Researcher: The target is the diacetylchitobiose-specific IIB component of the Borrelia PTS system: MKILLVCESGMSTSILEQRMKKYVEVNDIDVKIKSIASAKFQNIIDNSDFDIVLLAPQVRFLKTRLEEIIKPKNTPIELINTIDYGTVNGENVTKFAINVISKSEFKGGSQ

The starting antibody Fv, numbered sequentially along each chain, is: VH: EVQLVQSGAEVKKPGSSVKVSCKASGGSSSTNPISWVRQAPGQGLEWMGGIFLMFDTINYAQKFQGRVTITADESTSTAYMELSSLRSEDTAVYYCARGWNTVLKRDDEDHSWGQGTLVTVSS VL: NFMLTQPHSVSESPGKTVTISCTRSSGSISSRSAYWYQQRPGSAPTTVIYRGTKRLSGVPDRFSGSIDSSSNSASLTISGLKTEDEADYYCQSVDTKTRYVVFGGGTKLTVL

Predicted complex (target, then binder):
Amino acid sequence: MKILLVCESGMSTSILEQRMKKYVEVNDIDVKIKSIASAKFQNIIDNSDFDIVLLAPQVRFLKTRLEEIIKPKNTPIELINTIDYGTVNGENVTKFAINVISKSEFKGGSQ
Amino acid sequence: EVQLVQSGAEVKKPGSSVKVSCKASGGSSSTNPISWVRQAPGQGLEWMGGIFLMFDTINYAQKFQGRVTITADESTSTAYMELSSLRSEDTAVYYCARGWNTVLKRDDEDHSWGQGTLVTVSS
Amino acid sequence: NFMLTQPHSVSESPGKTVTISCTRSSGSISSRSAYWYQQRPGSAPTTVIYRGTKRLSGVPDRFSGSIDSSSNSASLTISGLKTEDEADYYCQSVDTKTRYVVFGGGTKLTVL
């Protein structure tokens, strides 16, 4: 699984990314985390696939635009909870991402 | 070694509900998911749903969505599956199983199956 | 979701080798998402292969699992076939995102 964090300047999520990576490492979780500035979103999406995009609260106004850009890939975009972002809670943000990915509709209850 | 022990066989009437328990013994880890699988007489294995408590995720097979409820109690190492609005075609052996981990990097060596619980639905 | 297709039955003589195929209809089959189970009549299933290629402790080394990404399939191979290997064999795969699980229809192995 791959998580993309989006912020205004890339540096604003570096501590959160580090906390998430630590949680992932300690618990042996198979998740990769990457952070980008919102200006680079189109380029990163063109060259890589992600299972979820998480927005920092400061860029919540971009949600609709970024959803339009990633629409062909059907990747969920969600806002990071403001309390978890403010407290830099890497565990809760990671668990939230995994939970949202698990609820992504995969078409069919095939037989 | 982990052992999964299920509750005993039940006979139920159409329209009622059944709740099957699955207790892990031998120090089962909360990082291991639990799934519920049924097998009707002479049929193959059919996944019903599963629970992964570490990430608070519960997933149901589409066929059972709305009729099945899966819960767990970590303090007693027990998972539960409840199937409502029973019909005669729900007559089956119901299994719990461990070991379907796709989230953690480590190999999960707890690949146990419960002994099965026969649920018979008849009038 | 996806489907898993297995042959309905296979048979082979003692001492020979049999391979049971399992083809996934959509999404990639991967070693992390592929499992094999043996079920003898009247018994619960037992895990033979986990994560595509790994034998569970106590499973004889004549059992092996493999993944072929080009055909999007998993295979269970049983060499040195014994009469005690006569059972139903199920493949299983999981969606790595949603953890949605699908079983194959099962393969009845007869050892003649």
């Amino acid at each position: 699984m791959k998580i993309l964090l989006v912020c205004e300047s890339g540096m604003s999520t570096s501590i959160l990314e580090q906390r998430m990576k630590k949680y992932v490492e300690v618990n042996d979780i198979d998740v990769k985390i990457k952070s980008i500035a919102s200006a680079k979103f189109q380029n990163i999406i063109d060259n890589s696939d992600f299972d979820i995009v998480l927005l920092a609260p400061q860029v919540r106004f971009l949600k609709t635009r970024l959803e339009e850009i990633i629409k062909p890939k059907n990747t969920p975009i969600e806002l990071i909870n403001t309390i978890d972002y403010g407290t830099v809670n890497g565990e809760n943000v990671t668990k939230f991402a995994i939970n949202v990915i698990s609820k992504s509709e995969f078409k069919g209850g095939s037989q | 070694e982990v052992q999964l022990v299920q509750s005993g066989a039940e006979v139920k009437k159409p329209g009622s509900s059944v709740k099957v328990s699955c207790k892990a013994s031998g120090g089962s880890s909360s990082t291991n998911p639990i799934s519920w699988v049924r097998q009707a007489p002479g049929q193959g294995l059919e996944w019903m749903g599963g629970i992964f408590l570490m990430f608070d995720t519960i997933n149901y097979a589409q066929k059972f969505q709305g009729r099945v409820t899966i819960t767990a109690d970590e303090s007693t190492s027990t998972a539960y599956m409840e199937l409502s609005s029973l019909r005669s075609e729900d007559t089956a052996v119901y299994y719990c199983a461990r070991g379907w981990n796709t989230v953690l990097k480590r190999d999960d060596e707890d690949h146990s199956w419960g002994q099965g619980t026969l649920v018979t639905v008849s009038s | 979701n996806f489907m898993l297709t297995q042959p309905h039955s296979v048979s082979e003589s003692p001492g020979k080798t049999v391979t049971i195929s399992c083809t996934r209809s959509s999404g990639s089959i991967s070693s992390r998402s592929a499992y094999w189970y043996q079920q003898r009549p009247g018994s619960a299933p037992t895990t033979v292969i986990y994560r595509g290629t790994k034998r569970l402790s106590g499973v004889p080394d004549r059992f092996s699992g493999s993944i072929d990404s080009s055909s999007n399939s998993a295979s269970l191979t049983i060499s040195g076939l014994k009469t005690e290997d006569e059972a139903d064999y199920y493949c299983q795969s999981v969606d790595t995102k949603t953890r949605y699980v699908v079983f194959g229809g099962g393969t009845k192995l007869t050892v003649l």

Modeller: All structures and outcomes here are computed predictions, not measurements, and real binding may differ.

Researcher: VH Val103 in CDR-H3 touches target Met1 and shares a backbone hydrogen bond with target Asp30. Is binding enhanced by VH Val103→Lys?

Modeller: No, predicted binding is greatly diminished. The variant has no reliable pose, so its contacts are unknown, but a charged side chain probably suits the nonpolar surface around target Met1 poorly.

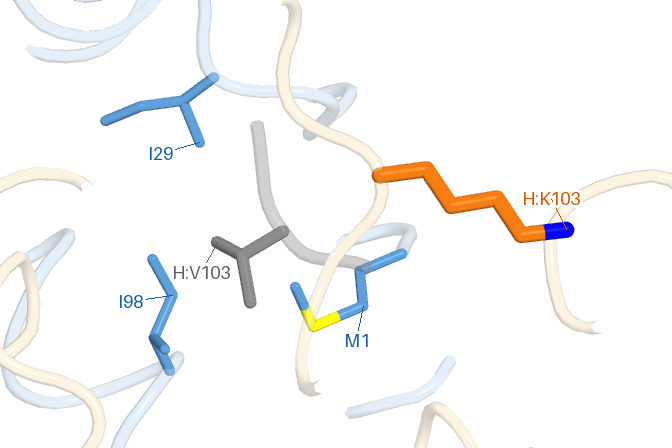
VH Val103→Lys laid onto the earlier pose, with the old side chain gray, the new one orange, and target Met1, Ile29 and Ile98 blue. These views use one predicted model apiece and draw its polar contacts as dashes; a bond that most other predictions lack is treated as absent in the text.

Researcher: VL Arg99 in CDR-L3 only grazes target Ser102. Does VL Arg99→Phe improve binding, or is it a liability?

Modeller: Neither; it's predicted to be neutral, so arginine stays. The ring rests against target Ser102, but VH Asn59 loses its hydrogen bond to that residue's backbone and VH Val103 leaves target Met1. These changes may cancel out.

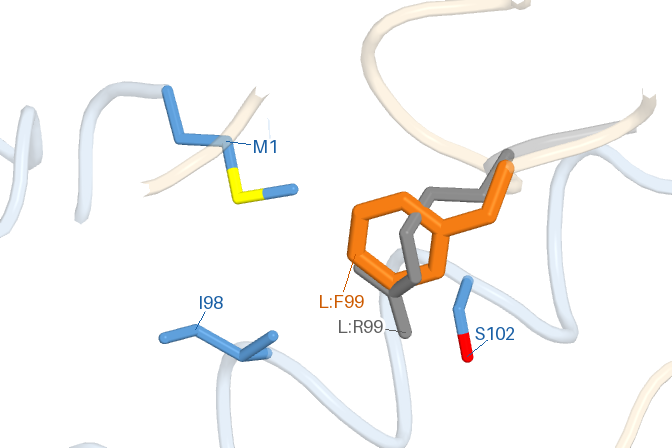
VL Arg99→Phe with target Met1, Ile98 and Ser102.

Researcher: VH Phe55 in CDR-H2 lies against target Ile29 and Ile98. Does VH Phe55→Asp bind more tightly or more loosely than the running best?

Modeller: Far more loosely, by prediction, and no dependable pose emerges. The likely reason is that a small, charged carboxylate cannot cover two hydrophobic isoleucines as the ring does.

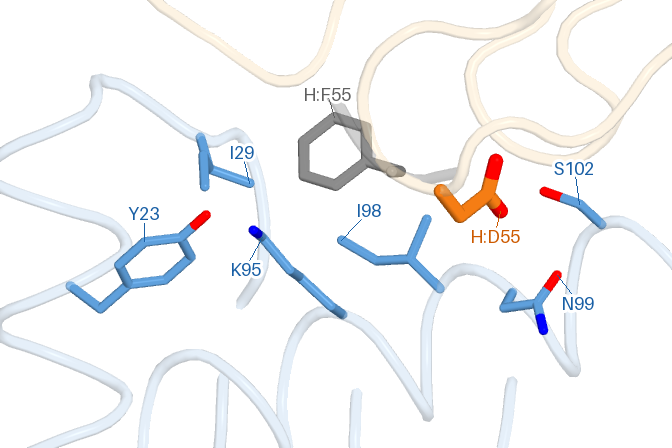
VH Phe55→Asp with target Tyr23, Ile29, Lys95, Ile98, Asn99 and Ser102.

Researcher: Back to VH Val103, beside target Met1 and Asp30. VH Val103→Leu would impair recognition. True?

Modeller: Not true; recognition is expected to improve, and this becomes the running best. Leucine keeps the backbone bond to target Asp30 and contacts target Ile98 instead of Met1, while VL Arg99 gains a hydrogen bond to target Ser102. The longer nonpolar side chain seems to reach the helix better.

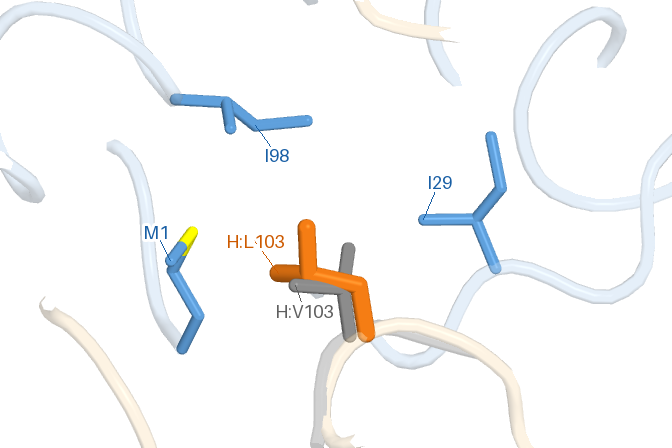
VH Val103→Leu with target Met1, Ile29 and Ile98.

Researcher: With VL Arg99 now hydrogen-bonded to target Ser102, is binding enhanced by VL Arg99→Phe?

Modeller: No, predicted binding is essentially unaltered, and the substitution is dropped. Phenylalanine meets target Ile98 and Ser102, and VL Thr98 picks up target Phe106. The added packing may only repay the lost hydrogen bond.

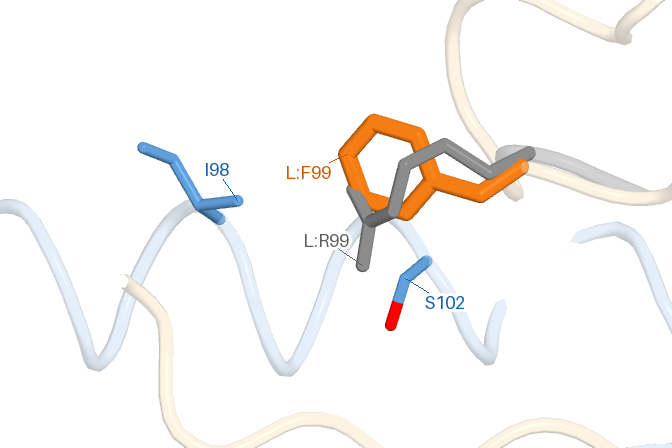
VL Arg99→Phe with target Ile98 and Ser102.

Researcher: VH Leu104 in CDR-H3 sits against target Ile29. Does VH Leu104→Tyr improve binding, or is it a liability?

Modeller: It's a severe predicted liability, leaving no trustworthy pose. Its neighbours on both sides make backbone bonds to the target loop, so a bulky ring here plausibly pries the two loops apart.

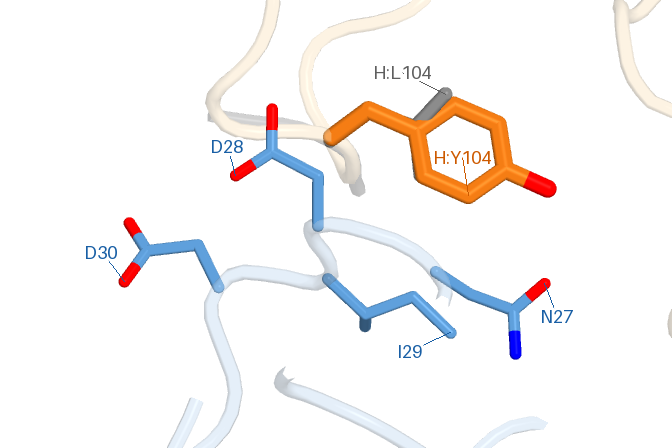
VH Leu104→Tyr with target Asn27, Asp28, Ile29 and Asp30.

Researcher: VH Arg106 in CDR-H3 hydrogen-bonds through its backbone to target Asp28. Is VH Arg106→Glu tighter or looser than the running best?

Modeller: Much looser in the prediction, and the antibody cannot be placed with confidence. Glutamate would bring negative charge to a target loop carrying Asp28 and Asp30, so repulsion is a reasonable inference.

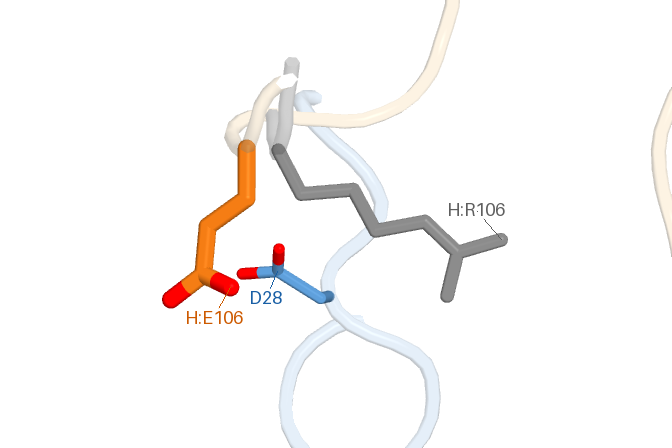
VH Arg106→Glu with target Asp28.

Researcher: VH Leu103 touches target Ile98 and bonds to the backbone of target Asp30. VH Leu103→Phe would impair recognition. True?

Modeller: True, modelled recognition is impaired, so leucine stays. The ring keeps both contacts and adds target Met1, and VH Thr57 gains contact with target Ser102. However, VL Arg99 loses its hydrogen bond to that serine, which may outweigh the extra packing.

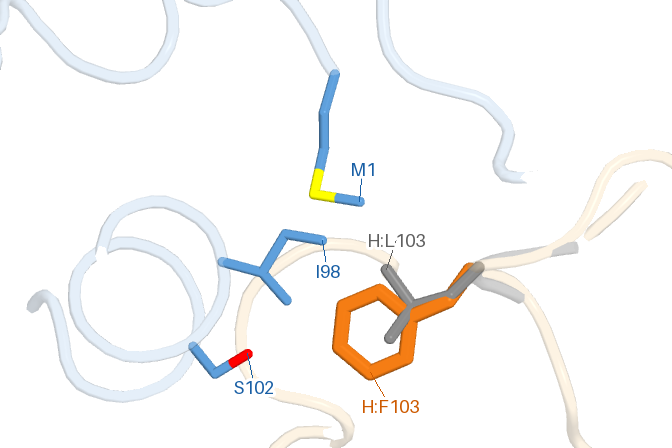
VH Leu103→Phe with target Met1, Ile98 and Ser102.

Researcher: VH Ser29 in CDR-H1 has no stable target contact, VH Thr57 in CDR-H2 touches target Asn99, and VH Leu104 touches target Ile29. Is binding enhanced by VH Ser29→Phe + Thr57→Val + Leu104→Ile?

Modeller: Yes, predicted binding is enhanced, and all three carry forward. VH Phe29 also lacks a stable contact, VH Val57 lies against target Ser102, and VH Ile104 spans target Asp28 and Ile29. VH Phe55 gains target Lys95, while VH Leu103 leaves target Ile98 and VL Arg99 loses its bond to target Ser102. The fit to loop and helix may be better, but no single substitution can take the credit.

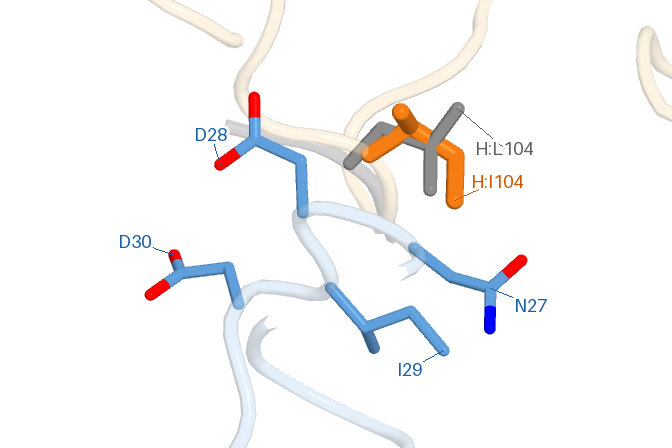
VH Leu104→Ile with target Asn27, Asp28, Ile29 and Asp30.

Researcher: VH Lys105 in CDR-H3 runs along target Asp28, Ile29 and Asp30, pairing backbones with that Asp28. Does VH Lys105→Ile improve binding, or is it a liability?

Modeller: It's a predicted liability. Isoleucine keeps all those contacts, so they don't explain the decline. Lysine's positive charge may matter near the two aspartates.

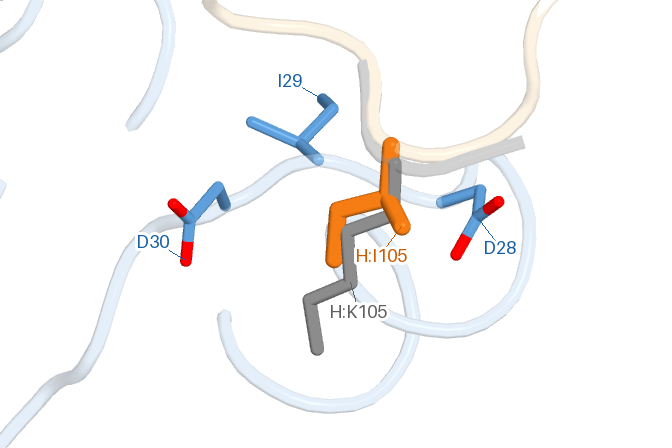
VH Lys105→Ile with target Asp28, Ile29 and Asp30.

Researcher: VH Leu103 now touches target Met1, still bonded to target Asp30. Does VH Leu103→Tyr bind more tightly or more loosely than the running best?

Modeller: More tightly, as modelled, and it takes over as the running best. Tyrosine keeps both contacts, reaches target Ile98 and hydrogen-bonds to target Ser102. Meanwhile VH Lys105 stops packing against target Asp28, VL Arg32 against target Asp30, and the salt bridge from VL Lys97 to target Asp51 breaks. The hydroxyl may explain why tyrosine helps where phenylalanine doesn't, though the surrounding designs differ too.

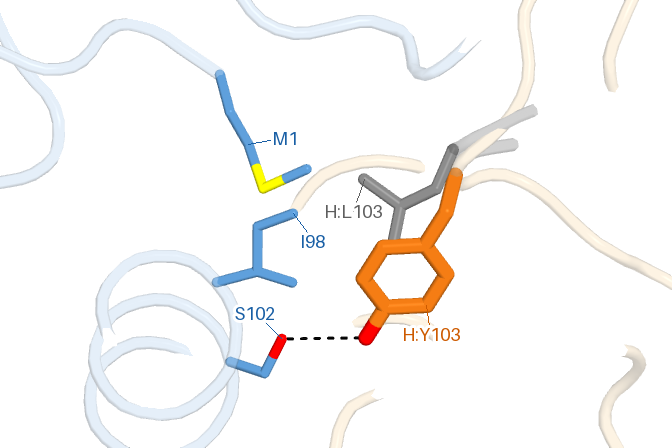
VH Leu103→Tyr with target Met1, Ile98 and Ser102.

Researcher: VL Arg99 now just brushes target Met1 and Phe106. Here VL Arg99→Phe would impair recognition. True?

Modeller: Not true; predicted recognition improves, and the substitution is kept. Phenylalanine makes no lasting target contact, but the pose shifts. VH Lys105 regains packing against target Asp28, and VL Lys97 settles against target Met1 and Asp51. VH Tyr103 loses its bond to target Ser102, and VH Asn59 and VL Tyr100 leave target Phe106. The benefit appears indirect and, given the neutral results earlier, dependent on the rest of the design.

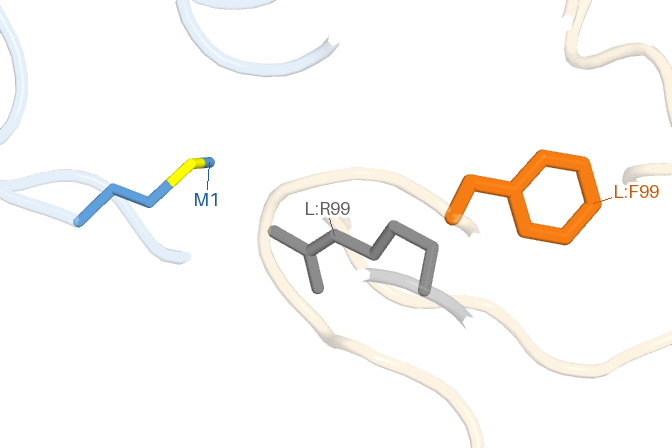
VL Arg99→Phe with target Met1.

Researcher: VH Phe55 now covers target Ile29, Lys95 and Ile98, and its backbone bonds to target Asn99. Is binding enhanced by VH Phe55→Val?

Modeller: No, computed binding is sharply diminished. Valine retains only target Ile98, the pose moves, and VL Lys97 leaves target Met1. Together with the aspartate result, this suggests the position needs size as well as hydrophobicity.

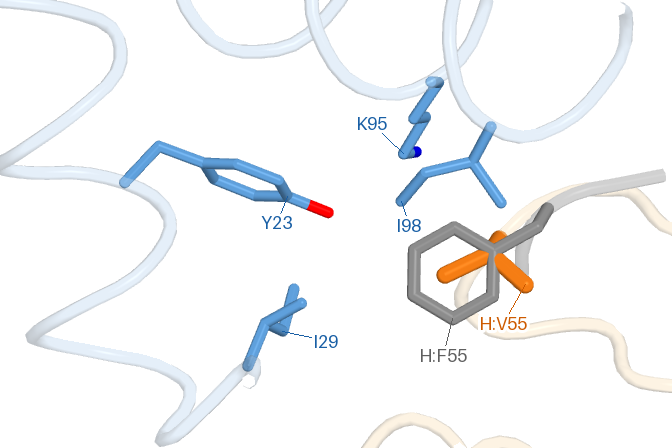
VH Phe55→Val with target Tyr23, Ile29, Lys95 and Ile98.

Researcher: VH Arg106 rests against target Asp28 as well as bonding to it through its backbone. Does VH Arg106→Tyr help, or is it a liability?

Modeller: It's a large liability in the prediction. Tyrosine still touches target Asp28, but the hydrogen bond goes and the antibody shifts. VH Asn59 and VL Tyr100 meet target Phe106, while VL Lys97 loses target Met1. Both replacements for this arginine remove positive charge, which the acidic loop probably favors.

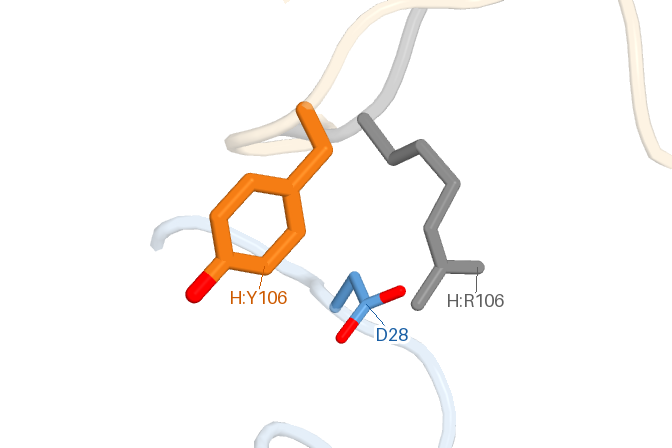
VH Arg106→Tyr with target Asp28.

Researcher: VH Ile104 currently touches target Asp28. Is VH Ile104→Val tighter or looser than the running best?

Modeller: Looser, by prediction. Valine keeps that contact and VL Tyr100 gains target Phe106, but packing is lost between VH Lys105 and target Asp28, and between VL Lys97 and target Met1. Valine may be too small to brace the loop, just as tyrosine seems too large.

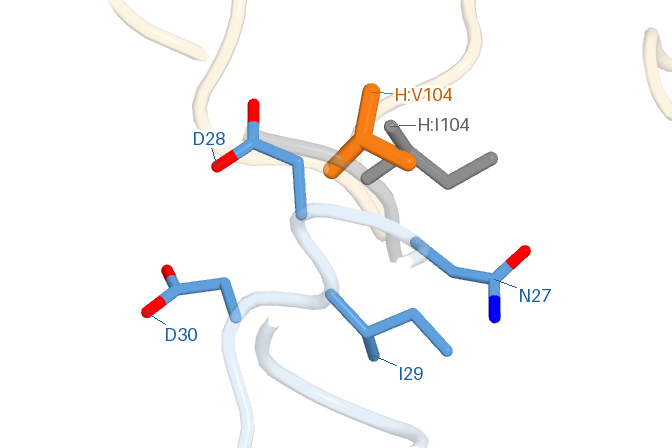
VH Ile104→Val with target Asn27, Asp28, Ile29 and Asp30.

Researcher: VL Thr98 in CDR-L3 contacts target Ser102. VL Thr98→Tyr would impair recognition. True?

Modeller: True, recognition is expected to suffer. Tyrosine touches more of the target, spanning Ile101, Ser102 and Glu105, so the contacts offer no clear explanation.

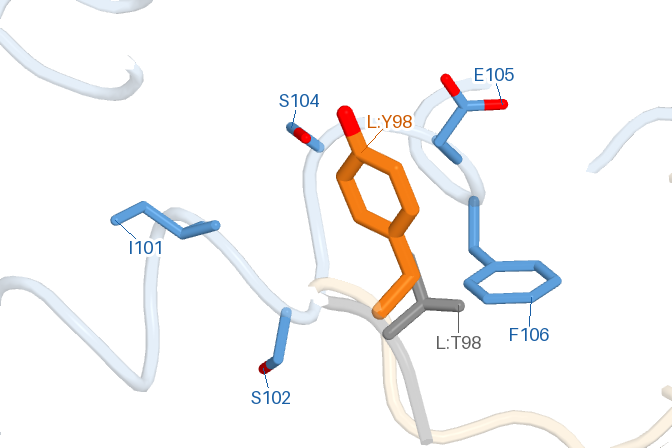
VL Thr98→Tyr with target Ile101, Ser102, Ser104, Glu105 and Phe106.

Researcher: VL Lys97 in CDR-L3 lies against target Met1, Asp51 and Ile101, forming a salt bridge with the aspartate. Is binding enhanced by VL Lys97→Arg?

Modeller: No, modelled binding is essentially unaltered, so lysine stays. Arginine keeps the salt bridge and the packing against target Met1 and Ile101, while VL Phe2 and Asp95 gain contact with target Phe106. Either long, positive side chain seems to serve.

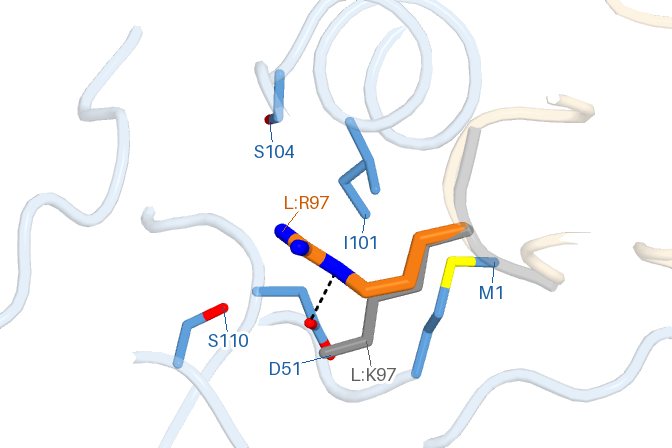
VL Lys97→Arg with target Met1, Asp51, Ile101, Ser104 and Ser110.

Researcher: Which design ranks best overall?

Modeller: The one carrying VH Ser29→Phe + Thr57→Val + Val103→Tyr + Leu104→Ile with VL Arg99→Phe, predicted to bind far better than the start: VH: EVQLVQSGAEVKKPGSSVKVSCKASGGSFSTNPISWVRQAPGQGLEWMGGIFLMFDVINYAQKFQGRVTITADESTSTAYMELSSLRSEDTAVYYCARGWNTYIKRDDEDHSWGQGTLVTVSS VL: NFMLTQPHSVSESPGKTVTISCTRSSGSISSRSAYWYQQRPGSAPTTVIYRGTKRLSGVPDRFSGSIDSSSNSASLTISGLKTEDEADYYCQSVDTKTFYVVFGGGTKLTVL

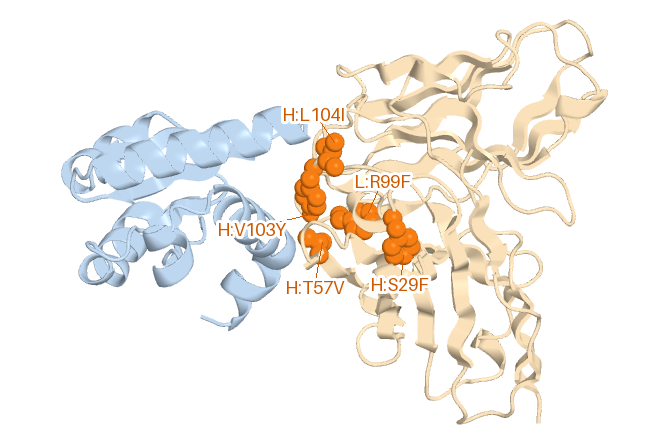
The whole final complex, with the target pale blue, the binder pale orange, and side chains that differ from the start as orange spheres.

Researcher: What does this target want from a binder?

Modeller: The predictions favor a CDR-H3 that pairs its backbone with the target loop from Asp28 to Asp30. They prefer tyrosine at VH 103 against target Met1 and Ile98, a medium aliphatic residue such as isoleucine at VH 104, and positive side chains at VH 105 and 106.

In CDR-H2, they favor a large hydrophobic ring at VH 55, bridging target Ile29 and the helix at Lys95 and Ile98. In CDR-L3, lysine or arginine at VL 97 suits target Asp51, threonine beats tyrosine at VL 98, and phenylalanine at VL 99 helps only in some surroundings.

They argue against lysine at VH 103, a small or acidic residue at VH 55, tyrosine or valine at VH 104, and removing positive charge beside the acidic loop.